Q: What chemical problem does this site pose for a binder?

A: The target, a bacterial putative restriction endonuclease domain-containing protein, presents strands rich in leucine, valine and alanine, bordered by acidic and basic residues. A binder, here a nanobody, must cover a greasy surface while accommodating the charges around it. Every structure and binding outcome here is computed, not measured.

Q: What are the starting sequences?

A: The target is: MRPDWVCEVLSPSTARNHRVKKMRVYQRCGVPHYWIVDPEDQTLTVHRWTSEGYLLVLAAERGERVRAEPFGEVELEMDALFGDEAT

The starting nanobody is: EVQLVESGGGLVQAGGFLRLSCELRGSRLETAIMAWFRQAPGKEREFVAGMADETRYAEFVKGRFTISRDNAKSTVYLQMSSLKPEDTAIYFCARVTNYEYITEVSAMNYWGRGTQVTVSS

A model of the two together, with the target as the first chain:
């Protein structure tokens, strides 16, 4: 069974090109929504599946409030995503 | 902090070409959704071209301008050719969070100061 949504959280040791390999796997499987959370950059990128490849539809950073597909009815506070207890 | 720094504007004769540059500082370009807008005297700011994984152009561009990027230099370019006097405007680099709104002035969360392009006959 293919998930409708996948969220990948990058680690400090993960090379950026490793992300490209995973994106290709999810593209081949037809995963409709693919999120990448980068704790170092404090960003969220949201990718929508198309037959031609993933389209970057949202690039949010800490301090923003966004509605990210497939959960568009809920407003996500980026500060909460990156841990407001970090300090 | 995120900063956008445009350059490359100037005075050029009709039929000429220019390349505008926009350096993105304080964020990674490869995960950014970027756009060029322009504002002619007495007119509203209007979308010219946008870029994420795909490119998008305003109708008036008609193949004359090309948006591109160099992630290593953290720079987005607008290559302009076949320039016309009506292309005279201040050109702004901008960044948006949601690609759906890439053509919407009010949706941009960062703007550069702009670079002047003047096309004389």
């Amino acid at each position: 069974m293919r998930p409708d949504w996948v969220c990948e959280v990058l680690s400090p040791s993960t090379a950026r090109n490793h992300r490209v390999k995973k994106m290709r796997v999810y593209q081949r499987c037809g995963v409709p929504h693919y999120w990448i959370v980068d704790p170092e950059d404090q960003t969220l990128t949201v990718h929508r599946w198309t037959s031609e490849g993933y389209l970057l539809v949202l690039a949010a950073e800490r301090g923003e409030r966004v509605r990210a597909e497939p959960f568009g009815e809920v407003e996500l506070e980026m500060d909460a995503l990156f841990g407001d207890e970090a300090t | 902090e995120v900063q956008l720094v445009e350059s490359g504007g100037g005075l050029v004769q009709a039929g000429g070409f220019l390349r505008l540059s926009c350096e993105l500082r304080g964020s990674r370009l490869e995960t950014a959704i970027m756009a060029w807008f322009r504002q002619a005297p007495g007119k509203e700011r209007e979308f010219v071209a946008g870029m994420a994984d795909e490119t998008r152009y305003a109708e008036f561009v008609k193949g004359r301008f090309t948006i591109s990027r160099d992630n290593a230099k953290s720079t987005v370019y607008l290559q302009m050719s076949s320039l016309k006097p009506e292309d005279t405007a201040i050109y702004f680099c901008a960044r948006v969070t949601n690609y759906e709104y890439i053509t919407e002035v009010s949706a941009m969360n960062y703007w550069g100061r702009g670079t002047q392009v003047t096309v004389s006959s």

Numbering runs sequentially along each chain, with no antibody scheme, and all mutations are in the nanobody.

Q: What does E54W do in the opening round?

A: Predicted binding is unchanged. This CDR2 position rests against target L55 as either glutamate or tryptophan, so the large ring finds no new partner. The starting sequence remains the working design.

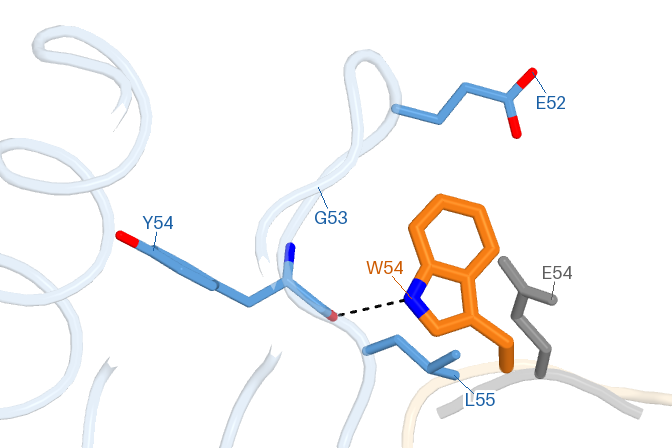
E54W near target Y54 and L55, with the old side chain gray, the new one orange and target residues blue. The close-ups each come from a single predicted structure, whose polar contacts are dashed; some don't hold up in repeat predictions, and the text doesn't count them.

Q: And Y110H, in CDR3?

A: Predicted binding again holds level, and the mutation is not kept. Histidine reproduces tyrosine's hydrogen bond and packing with target E61. Binder R95 gains a hydrogen bond to the backbone of target A59, without evident benefit.

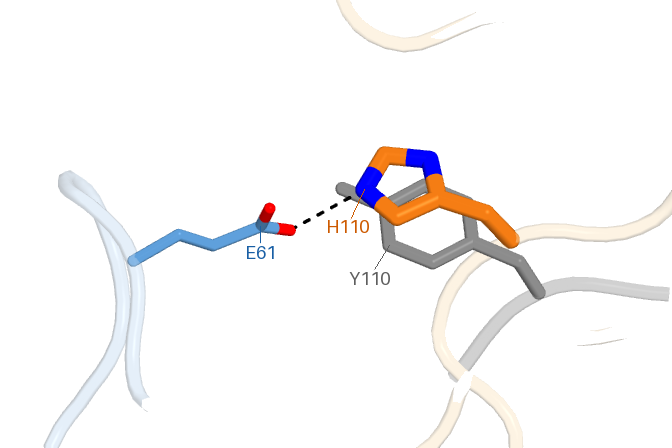
Y110H beside target E61.

Q: What about I33E+N109S?

A: The pair brings a large predicted loss, with no reliable placement of the nanobody. In the working design, I33 of CDR1 covers target L56, L58 and A59, while N109 of CDR3 only grazes target E64. Burying a charge on that greasy patch is plausibly costly, but this round cannot separate the mutations.

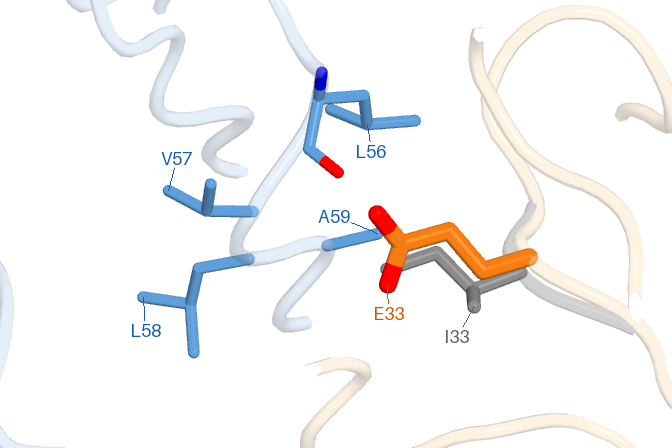
I33E by target L56, L58 and A59, with the variant overlaid on the earlier pose.

Q: How does I33S fare alone?

A: It is predicted to bind far worse, and the binding geometry becomes uncertain. Serine adds no charge, which suggests that losing isoleucine's hydrophobic bulk over the target leucines is damaging enough.

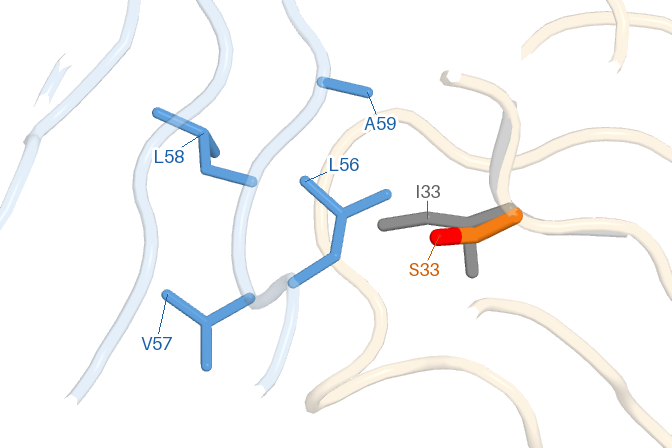
I33S against target L56 through A59, superimposed on the earlier pose.

Q: What happens with T97F?

A: Predicted binding is greatly reduced, leaving no trustworthy pose. T97 in CDR3 nestles against target L58, A60 and E64, hydrogen bonds to E64, and pairs backbone to backbone with A59. Phenylalanine cannot supply the side-chain bond and may be too bulky.

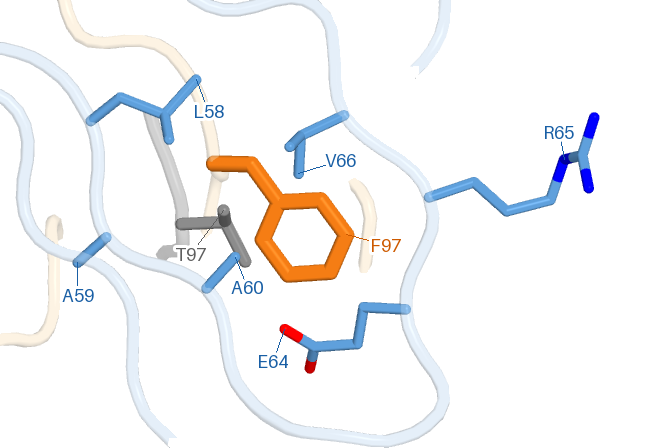
T97F among target L58, A59, A60 and E64.

Q: And T97V?

A: This is predicted to weaken binding, though less severely, and the pose is again doubtful. Valine has nearly threonine's shape but a methyl for its hydroxyl, so the bond to target E64 probably matters.

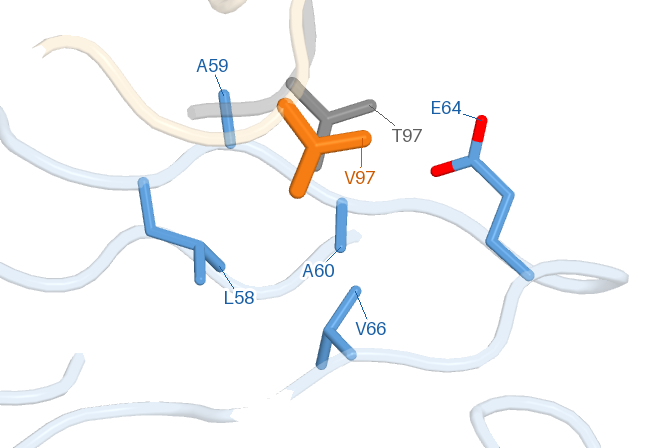
T97V near target L58, A60 and E64.

Q: What does R28Y+Y110F do?

A: It gives a large predicted loss and no dependable model of the complex. R28 in CDR1 forms a salt bridge with target D41, despite sitting near the positive target R16 and R19. The pair removes both that charge and the hydroxyl with which Y110 can bond to target E61; either could be responsible.

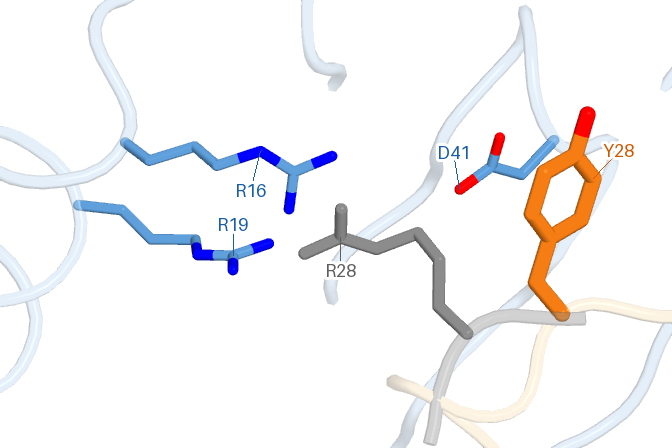
R28Y amid target R16, R19 and D41.

Q: What about R28Q?

A: Predicted binding is reduced. Glutamine hydrogen bonds to target R16 and D41, and binder E30 gains a salt bridge to R16. Apparently neither these contacts nor relief from repulsion makes up for arginine's salt bridge and packing.

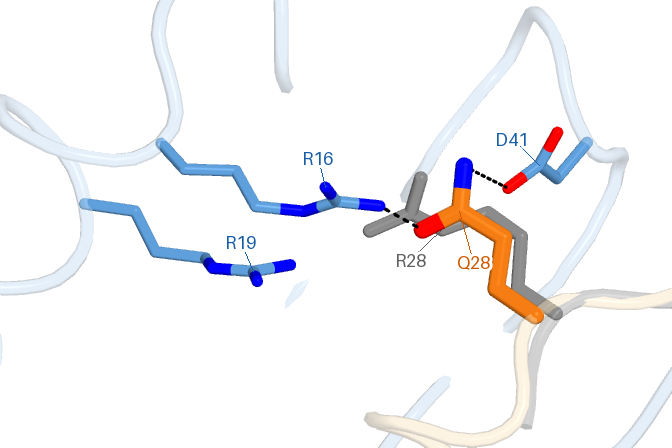
R28Q with target R16, R19 and D41.

Q: How does I33T+T97V turn out?

A: It is predicted to bind far worse, with no settled orientation. The pair puts a hydroxyl on the target's leucine patch and removes one beside target E64. T97V is already unfavorable alone, and the deeper loss suggests I33T adds to the damage.

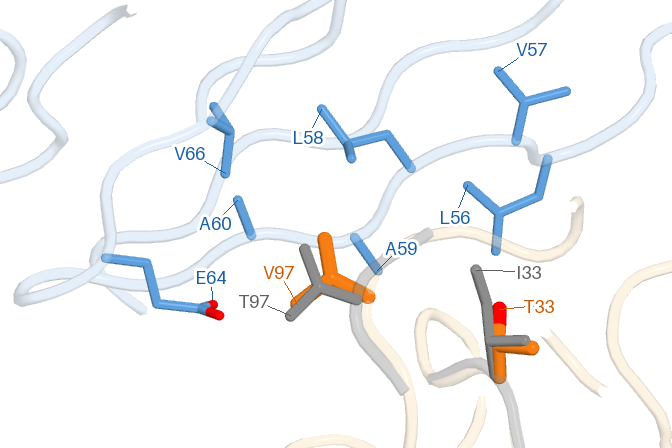
I33T+T97V along target L56 through A60 and E64, laid onto the earlier pose.

Q: What does N109K do?

A: Predicted binding is improved, and this becomes the working design. Where asparagine hardly reaches target E64, lysine lies against it and forms salt bridges with both E64 and target E61. A long, positive side chain seems to suit this acidic edge.

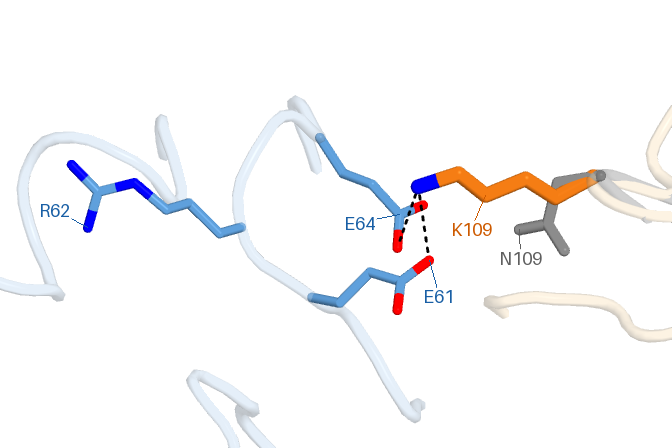
N109K near target E61, R62 and E64.

Q: And E100D, also in CDR3?

A: There is no predicted change, so E100 stays. Glutamate only brushes target V57, whereas aspartate forms a salt bridge with target R48, and binder Y99 gains contact with target L55. However, binder K109 loses both salt bridges, which may cancel the benefit.

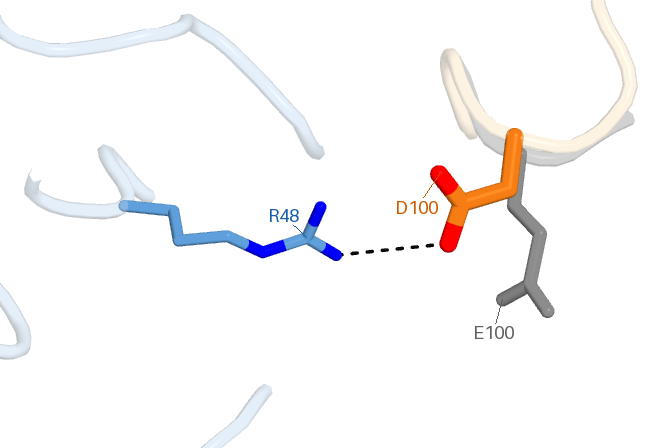
E100D beside target R48.

Q: What comes of R28W+Y110N?

A: Predicted binding drops sharply, and the nanobody's position is unresolved. Tryptophan cannot replace R28's salt bridge to target D41, and asparagine may be too short to keep Y110's bond to target E61. Their separate costs are unknown.

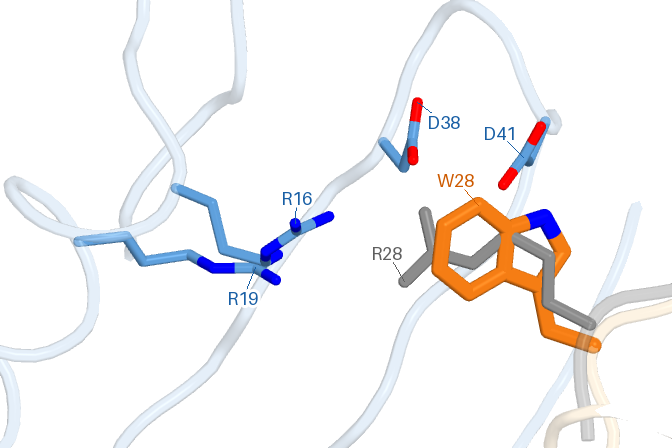
R28W among target R16, R19, D38 and D41.

Q: What about T97D?

A: A large predicted loss follows, without a credible pose. Aspartate is small and polar, but normally cannot donate threonine's hydrogen bond to target E64, and would probably repel that glutamate.

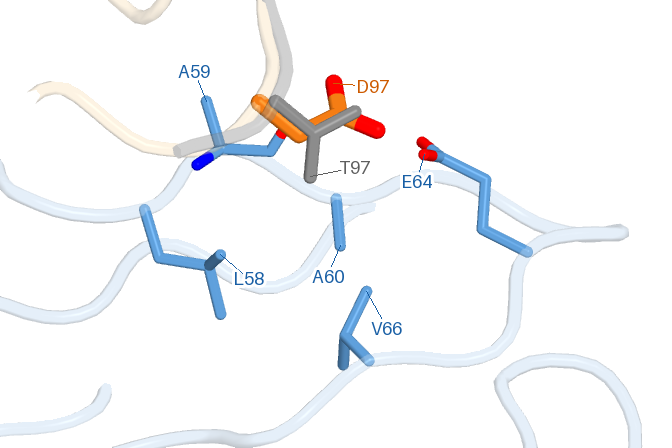
T97D near target A59, A60 and E64, overlaid on the earlier pose.

Q: How does E30K+D53Y fare?

A: The pair is predicted to strengthen binding, and both are carried forward. In CDR2, tyrosine trades aspartate's bond to the backbone of target L56 for packing against L56 and target H47, plus a hydrogen bond to H47. In CDR1, position 30 goes from skimming target R16 to placing a like charge near target R19. The tyrosine contacts look more helpful, but neither mutation is tested alone.

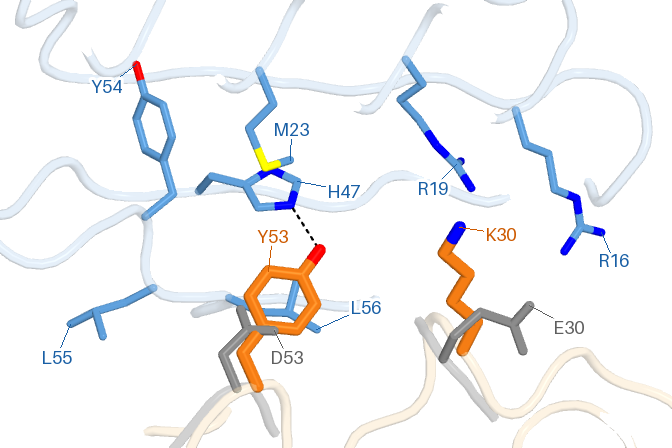
E30K+D53Y with target R16, R19, H47 and L56.

Q: And T31V, in CDR1?

A: It yields a predicted gain and joins the working design. Threonine touches target T45, whereas valine meets target L56, a natural hydrophobic partner. The loop appears to resettle: binder S27 bonds to target E61, binder L29 contacts target T43 and A59, and K30 escapes target R19. Binder N98 loses contact with target L58, and K109 its salt bridge to E61, so the gain may reflect the whole rearrangement.

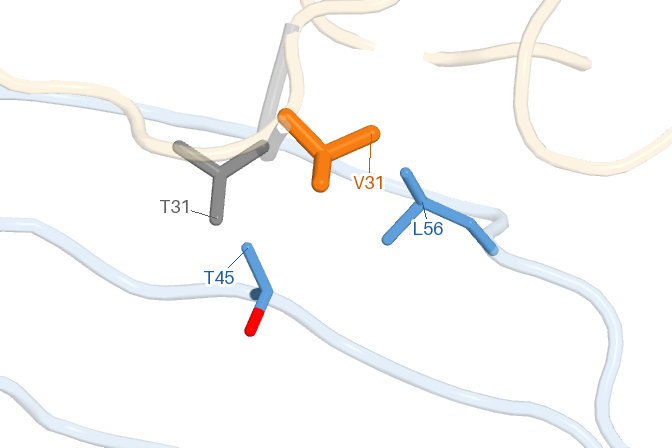
T31V near target T45 and L56.

Q: What does L29R do?

A: This is predicted to bind worse, so L29 stays. Leucine lies against target T43, A59 and E61, but arginine finds no lasting partner. Binder R28 shifts from target D41 to Q42 and E61, and S27 loses its bond to E61, suggesting that leucine helps position the loop.

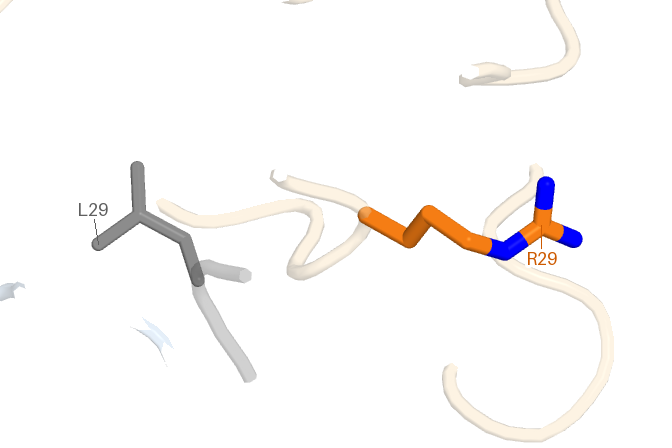
L29R with the old binder laid onto the new pose, and no target residue close enough to draw.

Q: What about E54Q?

A: Predicted binding is improved, and the mutation is kept. Glutamine retains the contact with target L55 and adds a hydrogen bond to the backbone of target L56. That bond may explain the gain, since tryptophan also removes the charge but makes no such bond and brings no benefit.

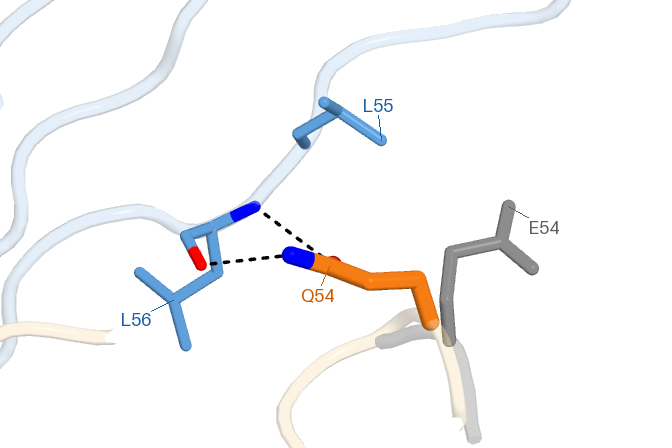
E54Q alongside target L55 and L56.

Q: And T97N?

A: Predicted binding is essentially unchanged, so T97 stays. Asparagine preserves the bonds to target A59 and E64, adds another to A59's backbone, and packs against target V66 instead of L58, A60 and E64. Binder N98 regains target L58, while K30 loses a salt bridge to target D38 and R95 its bond to A59. A small, neutral hydrogen-bond donor seems to be what fits here.

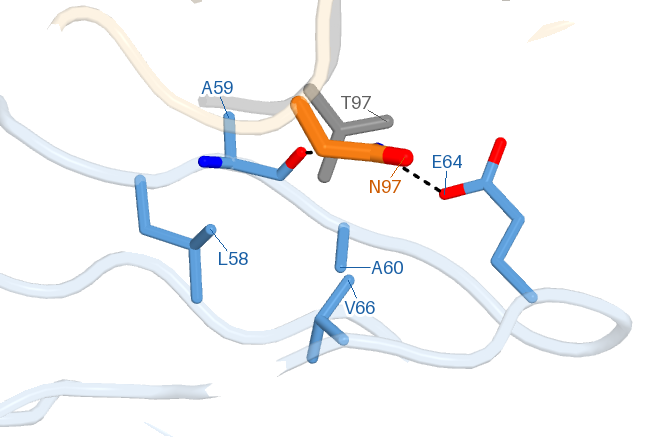
T97N among target A59, E64 and V66.

Q: Which design is best overall?

A: The one carrying E30K+T31V+D53Y+E54Q+N109K, which is predicted to bind far better than the start, with a confidently modelled interface. In that model, K30 forms salt bridges with target D38 and D41, while K109 retains only its packing against target E64.

Its sequence is: EVQLVESGGGLVQAGGFLRLSCELRGSRLKVAIMAWFRQAPGKEREFVAGMAYQTRYAEFVKGRFTISRDNAKSTVYLQMSSLKPEDTAIYFCARVTNYEYITEVSAMKYWGRGTQVTVSS

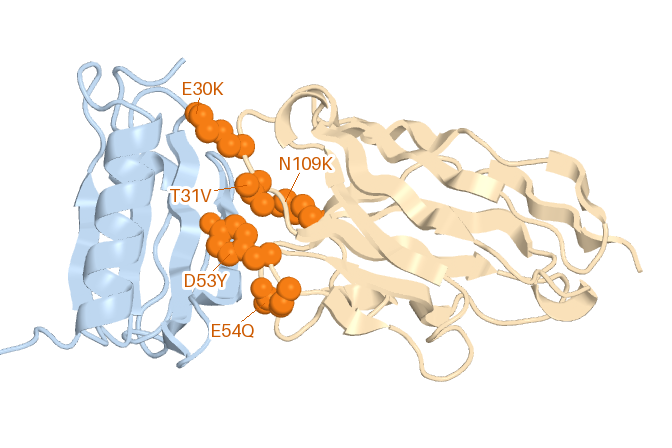
The final complex, with the target pale blue, the binder pale orange and side chains that differ from the start as orange spheres.

Q: What does this target want from a binder?

A: The predictions favor hydrophobic cover over the target's exposed strand and its surroundings, from binder L29, V31 and I33, with Y53 reaching target H47 and L56. They favor hydrogen bonds to that strand's backbone, from binder Q54, T97 and Y99, and a small neutral donor at 97, threonine or asparagine, facing target E64. At the edges, they favor arginine at 28 for target D41 and lysine at 109 beside target E64; lysine at 30 fits too, though its own contribution is unknown.

They disfavor small polar or acidic residues at binder position 33, bulky, nonpolar or acidic ones at 97, arginine at 29, and giving up the positive charge at 28.